# Recognition of a YlbF family regulator by an antibody Fv

The target was a YlbF family regulator from Verrucomicrobiota, possibly a single domain of the full protein.

Target sequence: MDTGLESGPVLEKTIELCEAIVSQPAFAALRRDIDTFMGDNEAMQLYRDVAEKGQELSFKQQSGAGLTLEDISSFEQQRENLLRNNVARAFIEAQQQLNRVQQNVTRYINKTFELGRVPGPEDFGSCGPECSCGG

Starting heavy and light variable domains: VH: EVQLVESGGGLVQPGRSLRLSCTASGFTLSAYVMDWVRQAPGKGLEWVAEIHNKSDKYHTEYAESVKGRFTISRDDSKSIVYLQMNSLRTEDTALYYCTRYDYDIDEGLILIKKFVWGKGTTVTVSS VL: DIQMTQSPSSVSASVGDRVTITCRASQSISSYLNWYQQKPGKAPKLLIYKASSLESGVPSRFSGSGSGTDFTLTISSLQPEDFASYFCQQTKKIPYTFGGGTKVEME

Computed backbone of the complex, before any changes:
């Protein structure tokens, strides 16, 4: 069941957006990093160990018990070991970049709903594409 | 909402003692590591002391400049952290902040370390 | 102890200027570095944590970069409310040492 708002022209433009994303060489590089990780049992195990330990510590903290110096130290050591693995590090960085792409798209959509018009860079509190943010 | 309110500051002569209190609200103090940080007039910030949570058996640490003269303690049932300052010197003159050490494991992977700051209480040591 | 060397000690700048402040640690602190803004008579306000992560509610003109021993805070386009002092802090190990501060003042 279609509404005029969510189909037709909106769907066509959404598909065009997806095509633009997948056509970027940077996207292909991120996909290769993810695929490489999914085929690397050592990197996957390092990631799983850190994630499981992190969940354990988060649960301990939420239960009202404070974390100990040993809890923090051992978790940080496991995380450092994970990041020394190039495949795991590339995967984590790739996920972060994909999340930023999604967040940026969502920001524009949400601002459009808020304003009732197409937003420009001035409608956000951040440095726009024209702004020189780096050296 | 989290609040840290320091009290007990004032003007004292060198060699005297003063006890600062930090009243915590909006959270369960016993789970947190708590610190004191000071700032001399026109100067930078200096960490002073830390008292760990109950799980770490309330372990304490002190800056070398105050070791042996200052004692950090806590009463979790009253949600108060104390700094007992003995043998005060003119160089102890500062604005004293109570801080809560926050850590969080973002998305199960990233350890984040932040301080939550109180309002500060002024200690002036002058003859 | 980990020494934090912050530079410059002061900056004269105008609204709209790009301001860069650096901190150097005497040994690696990984990414355990926070940046603060402080105005006279006020407690420090956290801007950046873990070297590059922006604290909630902080304008995006503030950014941090670096890891290991060399860290940078950048204000891309200075605003009137940004005239203040700025400090770095390492949170890797006790004593949690601070940089000496940078006063950003109107030219």

The site was largely helical, running from target Tyr47 to Arg79 and including a short loop around Gly66 and Leu67. Heavy CDR-H3 lay against its hydrophobic residues, CDR-H2 met the loop and neighbouring Leu69, and the light chain approached Glu76 and Arg79. Numbering is sequential along each chain and follows no antibody convention.

Every structure and outcome described here was computed, and none was measured. At each step, a script mutated the best design so far, called the reference, and the variant was compared with it.

## 1. Heavy Lys113Val

Heavy Lys113Val ranked worse than the starting design and was dropped. This CDR-H3 lysine had no persistent contact with the target, yet the valine variant could not be placed with confidence. The lysine may have contributed through charge or loop shape, but its contacts did not explain the loss.

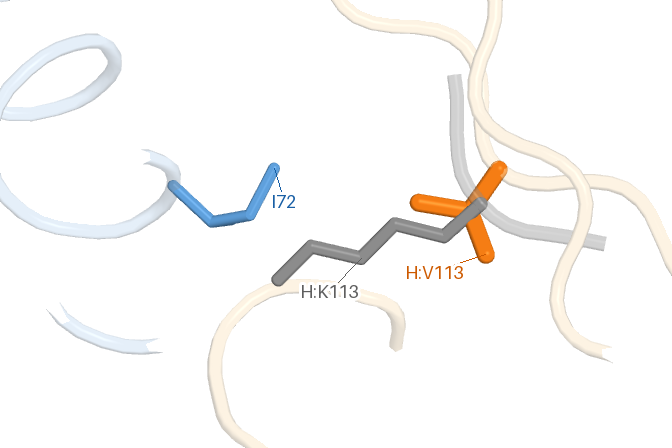
Heavy Lys113Val with target Ile72, showing the old side chain in gray, the new one in orange and the target in blue. Throughout, dashed lines are the polar contacts of just the one model drawn; the text counts only contacts that most of the models share.

## 2. Heavy Tyr103Phe

Heavy Tyr103Phe scored below the reference. In CDR-H3, the tyrosine rested against target Leu67 and Ile72, while its backbone hydrogen-bonded to Gln61. Phenylalanine preserves both ring and backbone, but no reliable binding arrangement emerged. The hydroxyl therefore seemed to matter, although it had no identified partner.

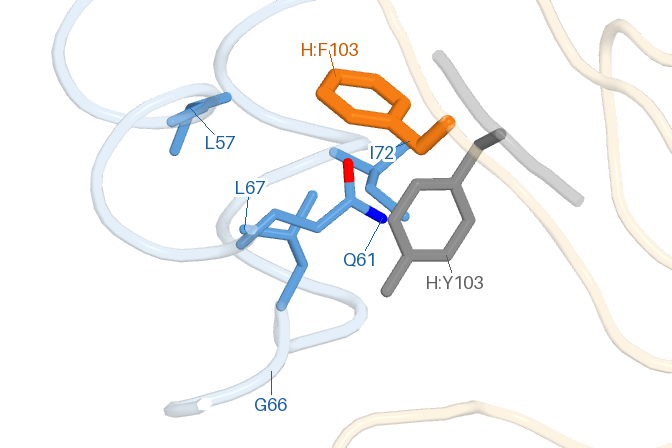
Heavy Tyr103Phe with target Leu57, Gln61, Gly66, Leu67 and Ile72.

## 3. Heavy Asp56Leu

Heavy Asp56Leu was predicted to be deleterious. The CDR-H2 aspartate had touched target Thr68 and Leu69 and hydrogen-bonded to the Leu69 backbone. Leucine has a similar branched shape but cannot accept that bond, which may explain why the variant's position on the target became uncertain.

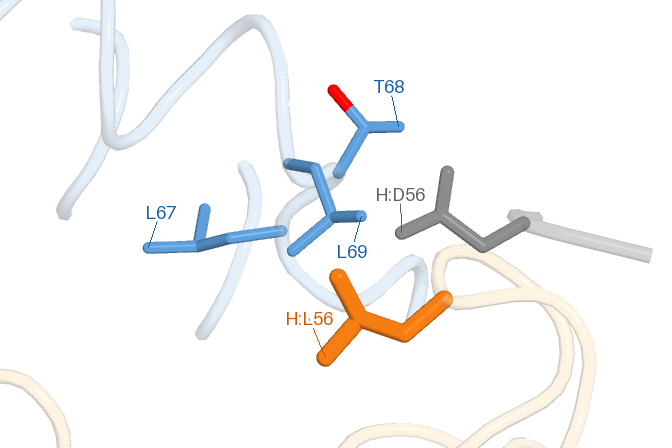
Heavy Asp56Leu with target Leu67, Thr68 and Leu69.

## 4. Heavy Ser55Ala

Heavy Ser55Ala was predicted to be neutral, and the reference stayed unchanged. At this CDR-H2 position, serine and alanine both only grazed target Ala65, Gly66 and Thr68, suggesting that the hydroxyl contributed little.

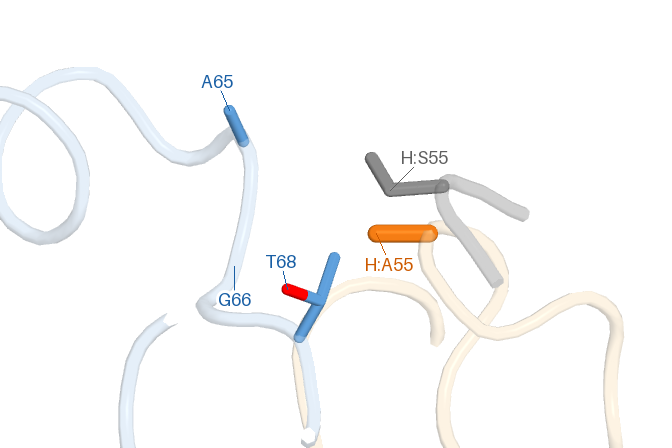
Heavy Ser55Ala with target Ala65, Gly66 and Thr68.

## 5. Heavy Asp56Tyr and Ile105Gln

Together, heavy Asp56Tyr and Ile105Gln ranked far worse. The first replaced the carboxylate bonded to the target Leu69 backbone with a bulky ring. The second put a polar amide where a CDR-H3 isoleucine had fitted against target Gly54, Leu57 and Phe75. No dependable model of the complex resulted, and either mutation could have been responsible.

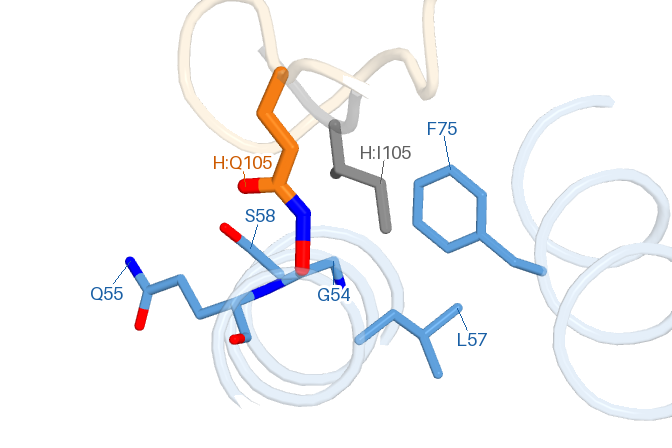
Heavy Ile105Gln with target Gly54, Gln55, Leu57, Ser58 and Phe75.

## 6. Heavy Ser55Glu

Heavy Ser55Glu scored about level with the reference and was not retained. Glutamate settled against target Gly66, which serine had only brushed, while light Tyr32 lost its hydrogen bond to target Glu76. The position appeared to tolerate extra length and charge without profiting from them.

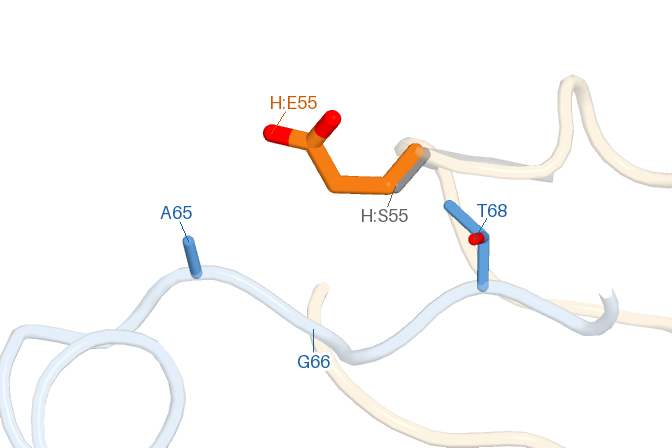
Heavy Ser55Glu with target Ala65, Gly66 and Thr68.

## 7. Heavy Tyr103Lys

With heavy Tyr103Lys, the modelled interaction became much weaker. A flexible, charged chain replaced the ring that had covered target Leu67 and Ile72, and the antibody's placement became unreliable. The penalty exceeded that for phenylalanine, suggesting that this hydrophobic patch favored an aromatic ring.

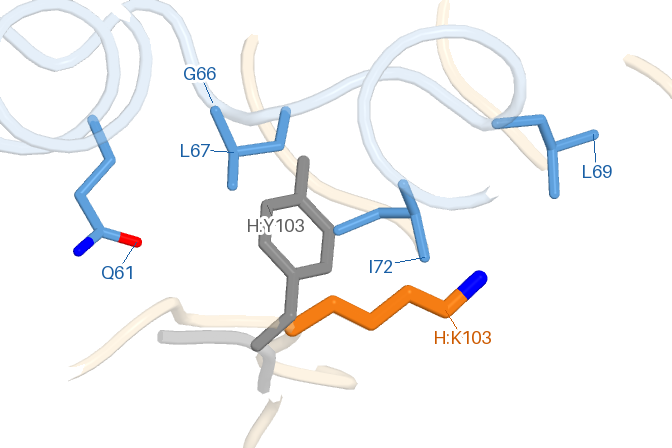
Heavy Tyr103Lys with target Gln61, Gly66, Leu67, Leu69 and Ile72.

## 8. Heavy Gly108Phe

Heavy Gly108Phe ranked better and became the reference. The CDR-H3 glycine had made only glancing contact with target Val50, Ala51, Gly54 and Phe75. Phenylalanine reached a different helical stretch, lying against target Gln95, Gln96 and Asn99. The antibody shifted, and heavy Ala31 met target Gly64.

Although polar, glutamine and asparagine offer methylene groups and flat amides on which a ring can rest. This added packing was a plausible source of the gain.

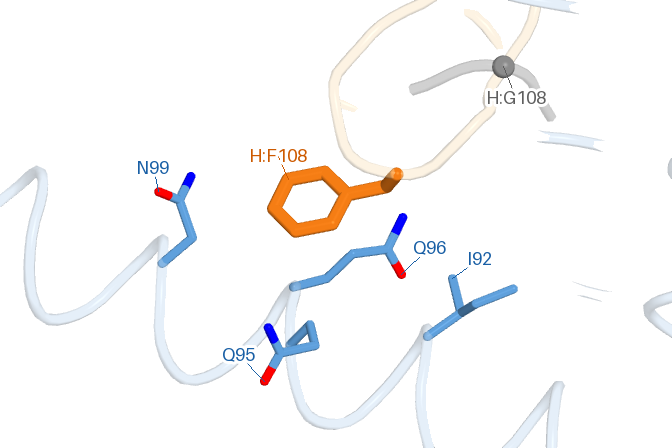
Heavy Gly108Phe with target Ile92, Gln95, Gln96 and Asn99, the old binder superimposed on the new pose.

## 9. Heavy Ile110Met

Heavy Ile110Met scored above the reference and was carried forward. Isoleucine had skimmed target Arg79 and Gln96, and methionine skimmed only Arg79. However, the antibody moved again, and the backbone of heavy Phe108 gained a hydrogen bond to target Arg79. The benefit may have been indirect, with an unbranched side chain letting CDR-H3 settle differently.

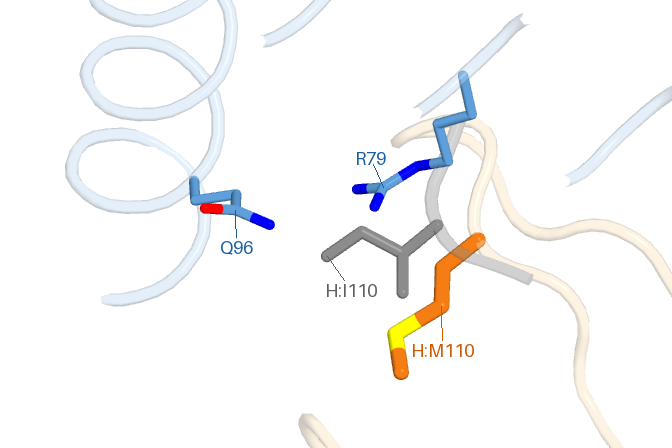
Heavy Ile110Met with target Arg79 and Gln96.

## 10. Heavy Leu109Glu

Heavy Leu109Glu was predicted to be strongly deleterious. This CDR-H3 leucine had nestled against target Tyr47, Val50 and Ala51, with its backbone hydrogen-bonded to Arg79. Glutamate exchanged these contacts for a salt bridge to that arginine.

As the antibody shifted, heavy Ile105 left target Phe75 and met Ser58, and heavy Glu107 and Met110 gained packing. Heavy Ala31 lost target Gly64, and heavy Ser55 lost a hydrogen bond it had acquired to the target Ala65 backbone. The new charge pair apparently could not repay the loss of hydrophobic contact.

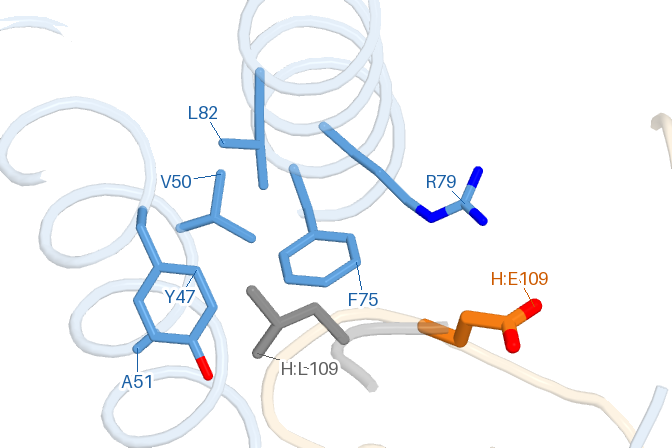
Heavy Leu109Glu with target Tyr47, Val50, Ala51, Phe75, Arg79 and Leu82.

## 11. Heavy Asn53Leu

With heavy Asn53Leu, the modelled interaction became stronger, and the mutation was kept. The CDR-H2 asparagine had hydrogen-bonded to the backbone of target Leu67, whereas leucine lay against Gly66 and Leu67. The heavy Ala31 contact disappeared, as did the bonds from heavy Ser55 and Phe108 to target Ala65 and Arg79, respectively. Nonpolar cover of the loop may have outweighed these losses, since exposed hydrogen bonds must compete with water.

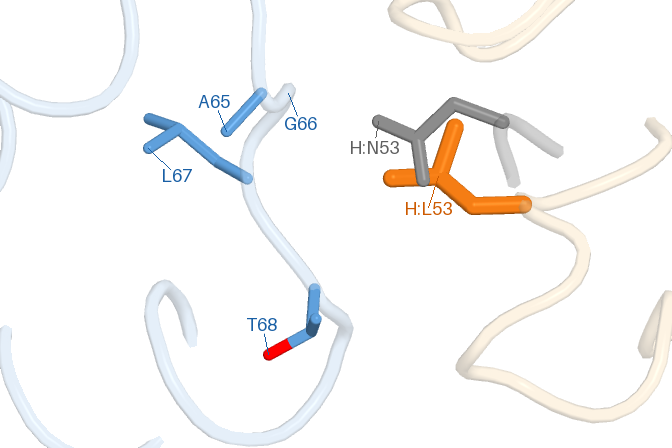
Heavy Asn53Leu with target Ala65, Gly66, Leu67 and Thr68.

## 12. Light Ser31Leu

Light Ser31Leu ranked about the same as the reference and was set aside. Neither residue at this CDR-L1 position engaged the target consistently. The antibody shifted so that light Arg18 hydrogen-bonded to target Ser126 and light Ser76 touched it, but these additions brought no net benefit.

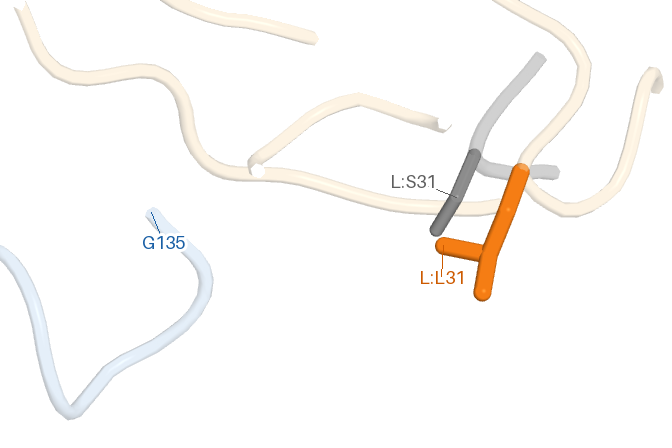
Light Ser31Leu with target Gly135.

## 13. Heavy Ser55Ala and Tyr101Leu

The combination of heavy Ser55Ala and Tyr101Leu scored above the reference, and both were retained. Heavy position 55 only brushed target Thr68 before and after, and position 101, in CDR-H3, had no lasting target contact in either form.

Elsewhere, light Tyr32 gained a hydrogen bond to target Arg79, light Ser63 bonded to the target Gly125 backbone, and light Thr74 met that glycine. Heavy Leu53 lost contact with target Leu67, and a salt bridge that heavy Lys113 had formed with target Glu76 disappeared. The earlier neutrality of Ser55Ala hinted at an indirect effect of Tyr101Leu, but the background had changed, so neither could be credited alone.

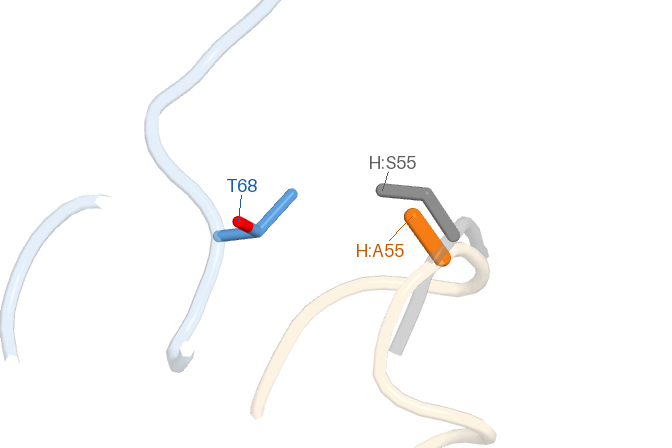
Heavy Ser55Ala with target Thr68.

## 14. Heavy Asp56Tyr

On its own, heavy Asp56Tyr scored far below the reference. Tyrosine still touched target Leu69 but lost the bond to its backbone and the contact with Thr68. Heavy His59 also left target Leu69, and the new hydrogen bonds of light Tyr32 and Ser63 broke. Heavy Ala31 and Leu53 regained contacts with the target loop, apparently too little to replace the aspartate's anchoring role.

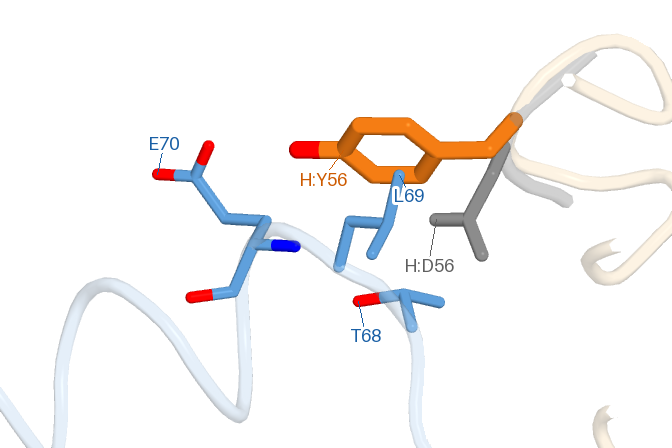
Heavy Asp56Tyr with target Thr68, Leu69 and Glu70.

## 15. Heavy Leu109Val

Heavy Leu109Val weakened the modelled interaction. Valine preserved the contacts with target Tyr47, Val50 and Ala51, and its backbone still bonded to Arg79, although light Ser63 lost its bond to target Gly125. With the local partners unchanged, the cause was unclear, but the shorter side chain may have filled the patch less snugly.

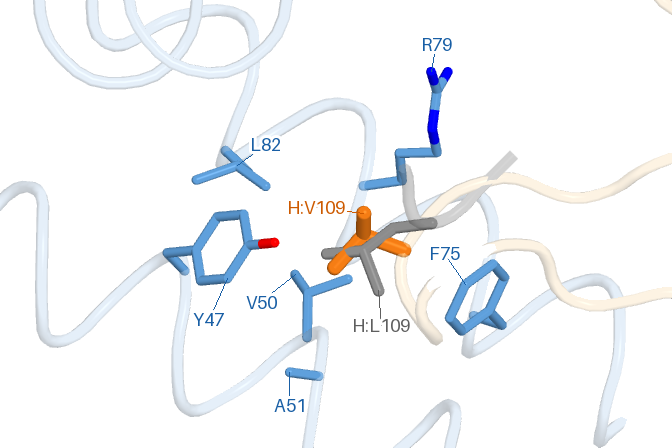
Heavy Leu109Val with target Tyr47, Val50, Ala51, Phe75, Arg79 and Leu82.

## 16. Heavy Asp56Phe

Heavy Asp56Phe ranked far worse than the reference. The ring lay against both target Thr68 and Leu69, as aspartate had, but made no hydrogen bond to the backbone. Light Tyr32 and Ser63 again lost their bonds to target Arg79 and Gly125. As with leucine and tyrosine, nonpolar surface seemed a poor substitute for a compact acceptor.

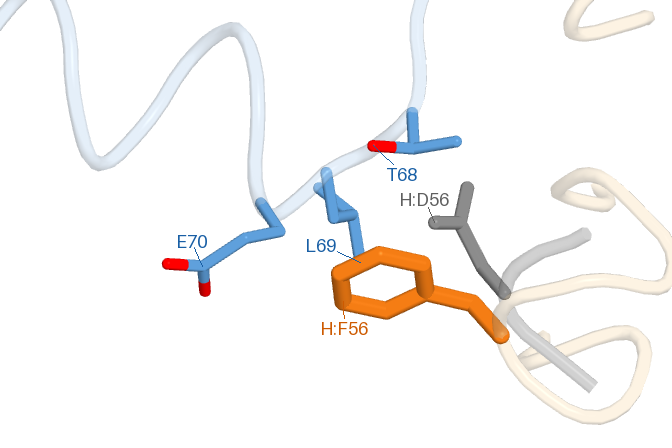
Heavy Asp56Phe with target Thr68, Leu69 and Glu70.

## 17. Heavy Asp56Phe and Ile105Leu

Pairing heavy Asp56Phe with Ile105Leu was predicted to be strongly deleterious. The pair removed the acceptor for the target Leu69 backbone and altered the branching against target Gly54, Leu57 and Phe75, leaving no trustworthy arrangement of the complex. Because Asp56Phe alone had carried a large penalty, the effect of Ile105Leu remained unknown.

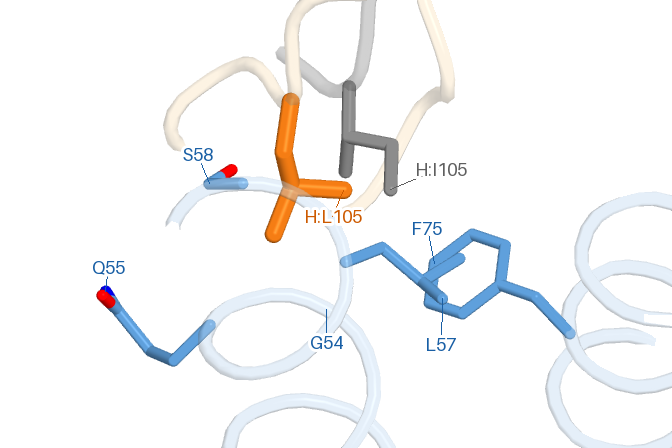
Heavy Ile105Leu with target Gly54, Gln55, Leu57, Ser58 and Phe75.

## The final design and the target's preferences

The best design was the reference established in step 13, carrying heavy Asn53Leu, Ser55Ala, Tyr101Leu, Gly108Phe and Ile110Met with an unchanged light chain. It ranked far better than the start, and its interface was predicted with confidence.

Final sequences: VH: EVQLVESGGGLVQPGRSLRLSCTASGFTLSAYVMDWVRQAPGKGLEWVAEIHLKADKYHTEYAESVKGRFTISRDDSKSIVYLQMNSLRTEDTALYYCTRLDYDIDEFLMLIKKFVWGKGTTVTVSS VL: DIQMTQSPSSVSASVGDRVTITCRASQSISSYLNWYQQKPGKAPKLLIYKASSLESGVPSRFSGSGSGTDFTLTISSLQPEDFASYFCQQTKKIPYTFGGGTKVEME

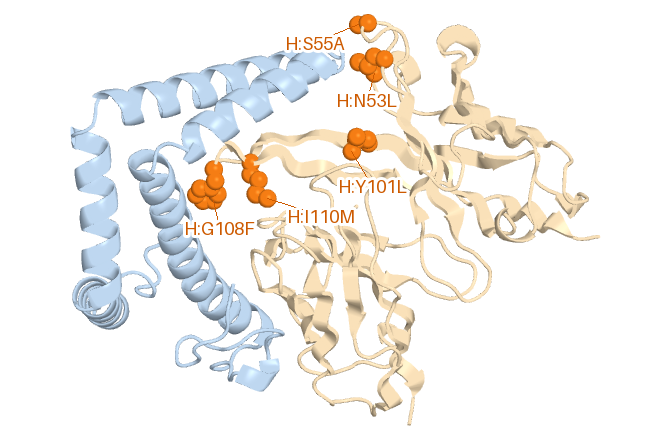
The whole final complex, with the target pale blue, the binder pale orange and side chains that differ from the start as orange spheres.

The predictions favored a hydrophobic CDR-H3 spread across the target's helices. Heavy position 103 preferred tyrosine against target Leu67 and Ile72, position 109 preferred leucine against Tyr47, Val50 and Ala51, and phenylalanine at 108 extended the interface to Gln95, Gln96 and Asn99. Heavy Ile105 and Leu111 completed this surface, though neither was tested alone. Methionine at heavy 110 appeared to help indirectly.

In heavy CDR-H2, the predictions favored aspartate at 56 to bond with the target Leu69 backbone and leucine at 53 to cover target Gly66, while position 55 was permissive. Light Tyr32 bonded to target Arg79, and the light framework met target Lys111 and Phe124 to Ser126, contacts whose individual value was not established.

The changes to avoid, on these predictions, were hydrophobic or aromatic replacements for heavy Asp56, charge at heavy 103 or 109, valine for heavy Lys113, and even modest trimming of heavy Tyr103 or Leu109.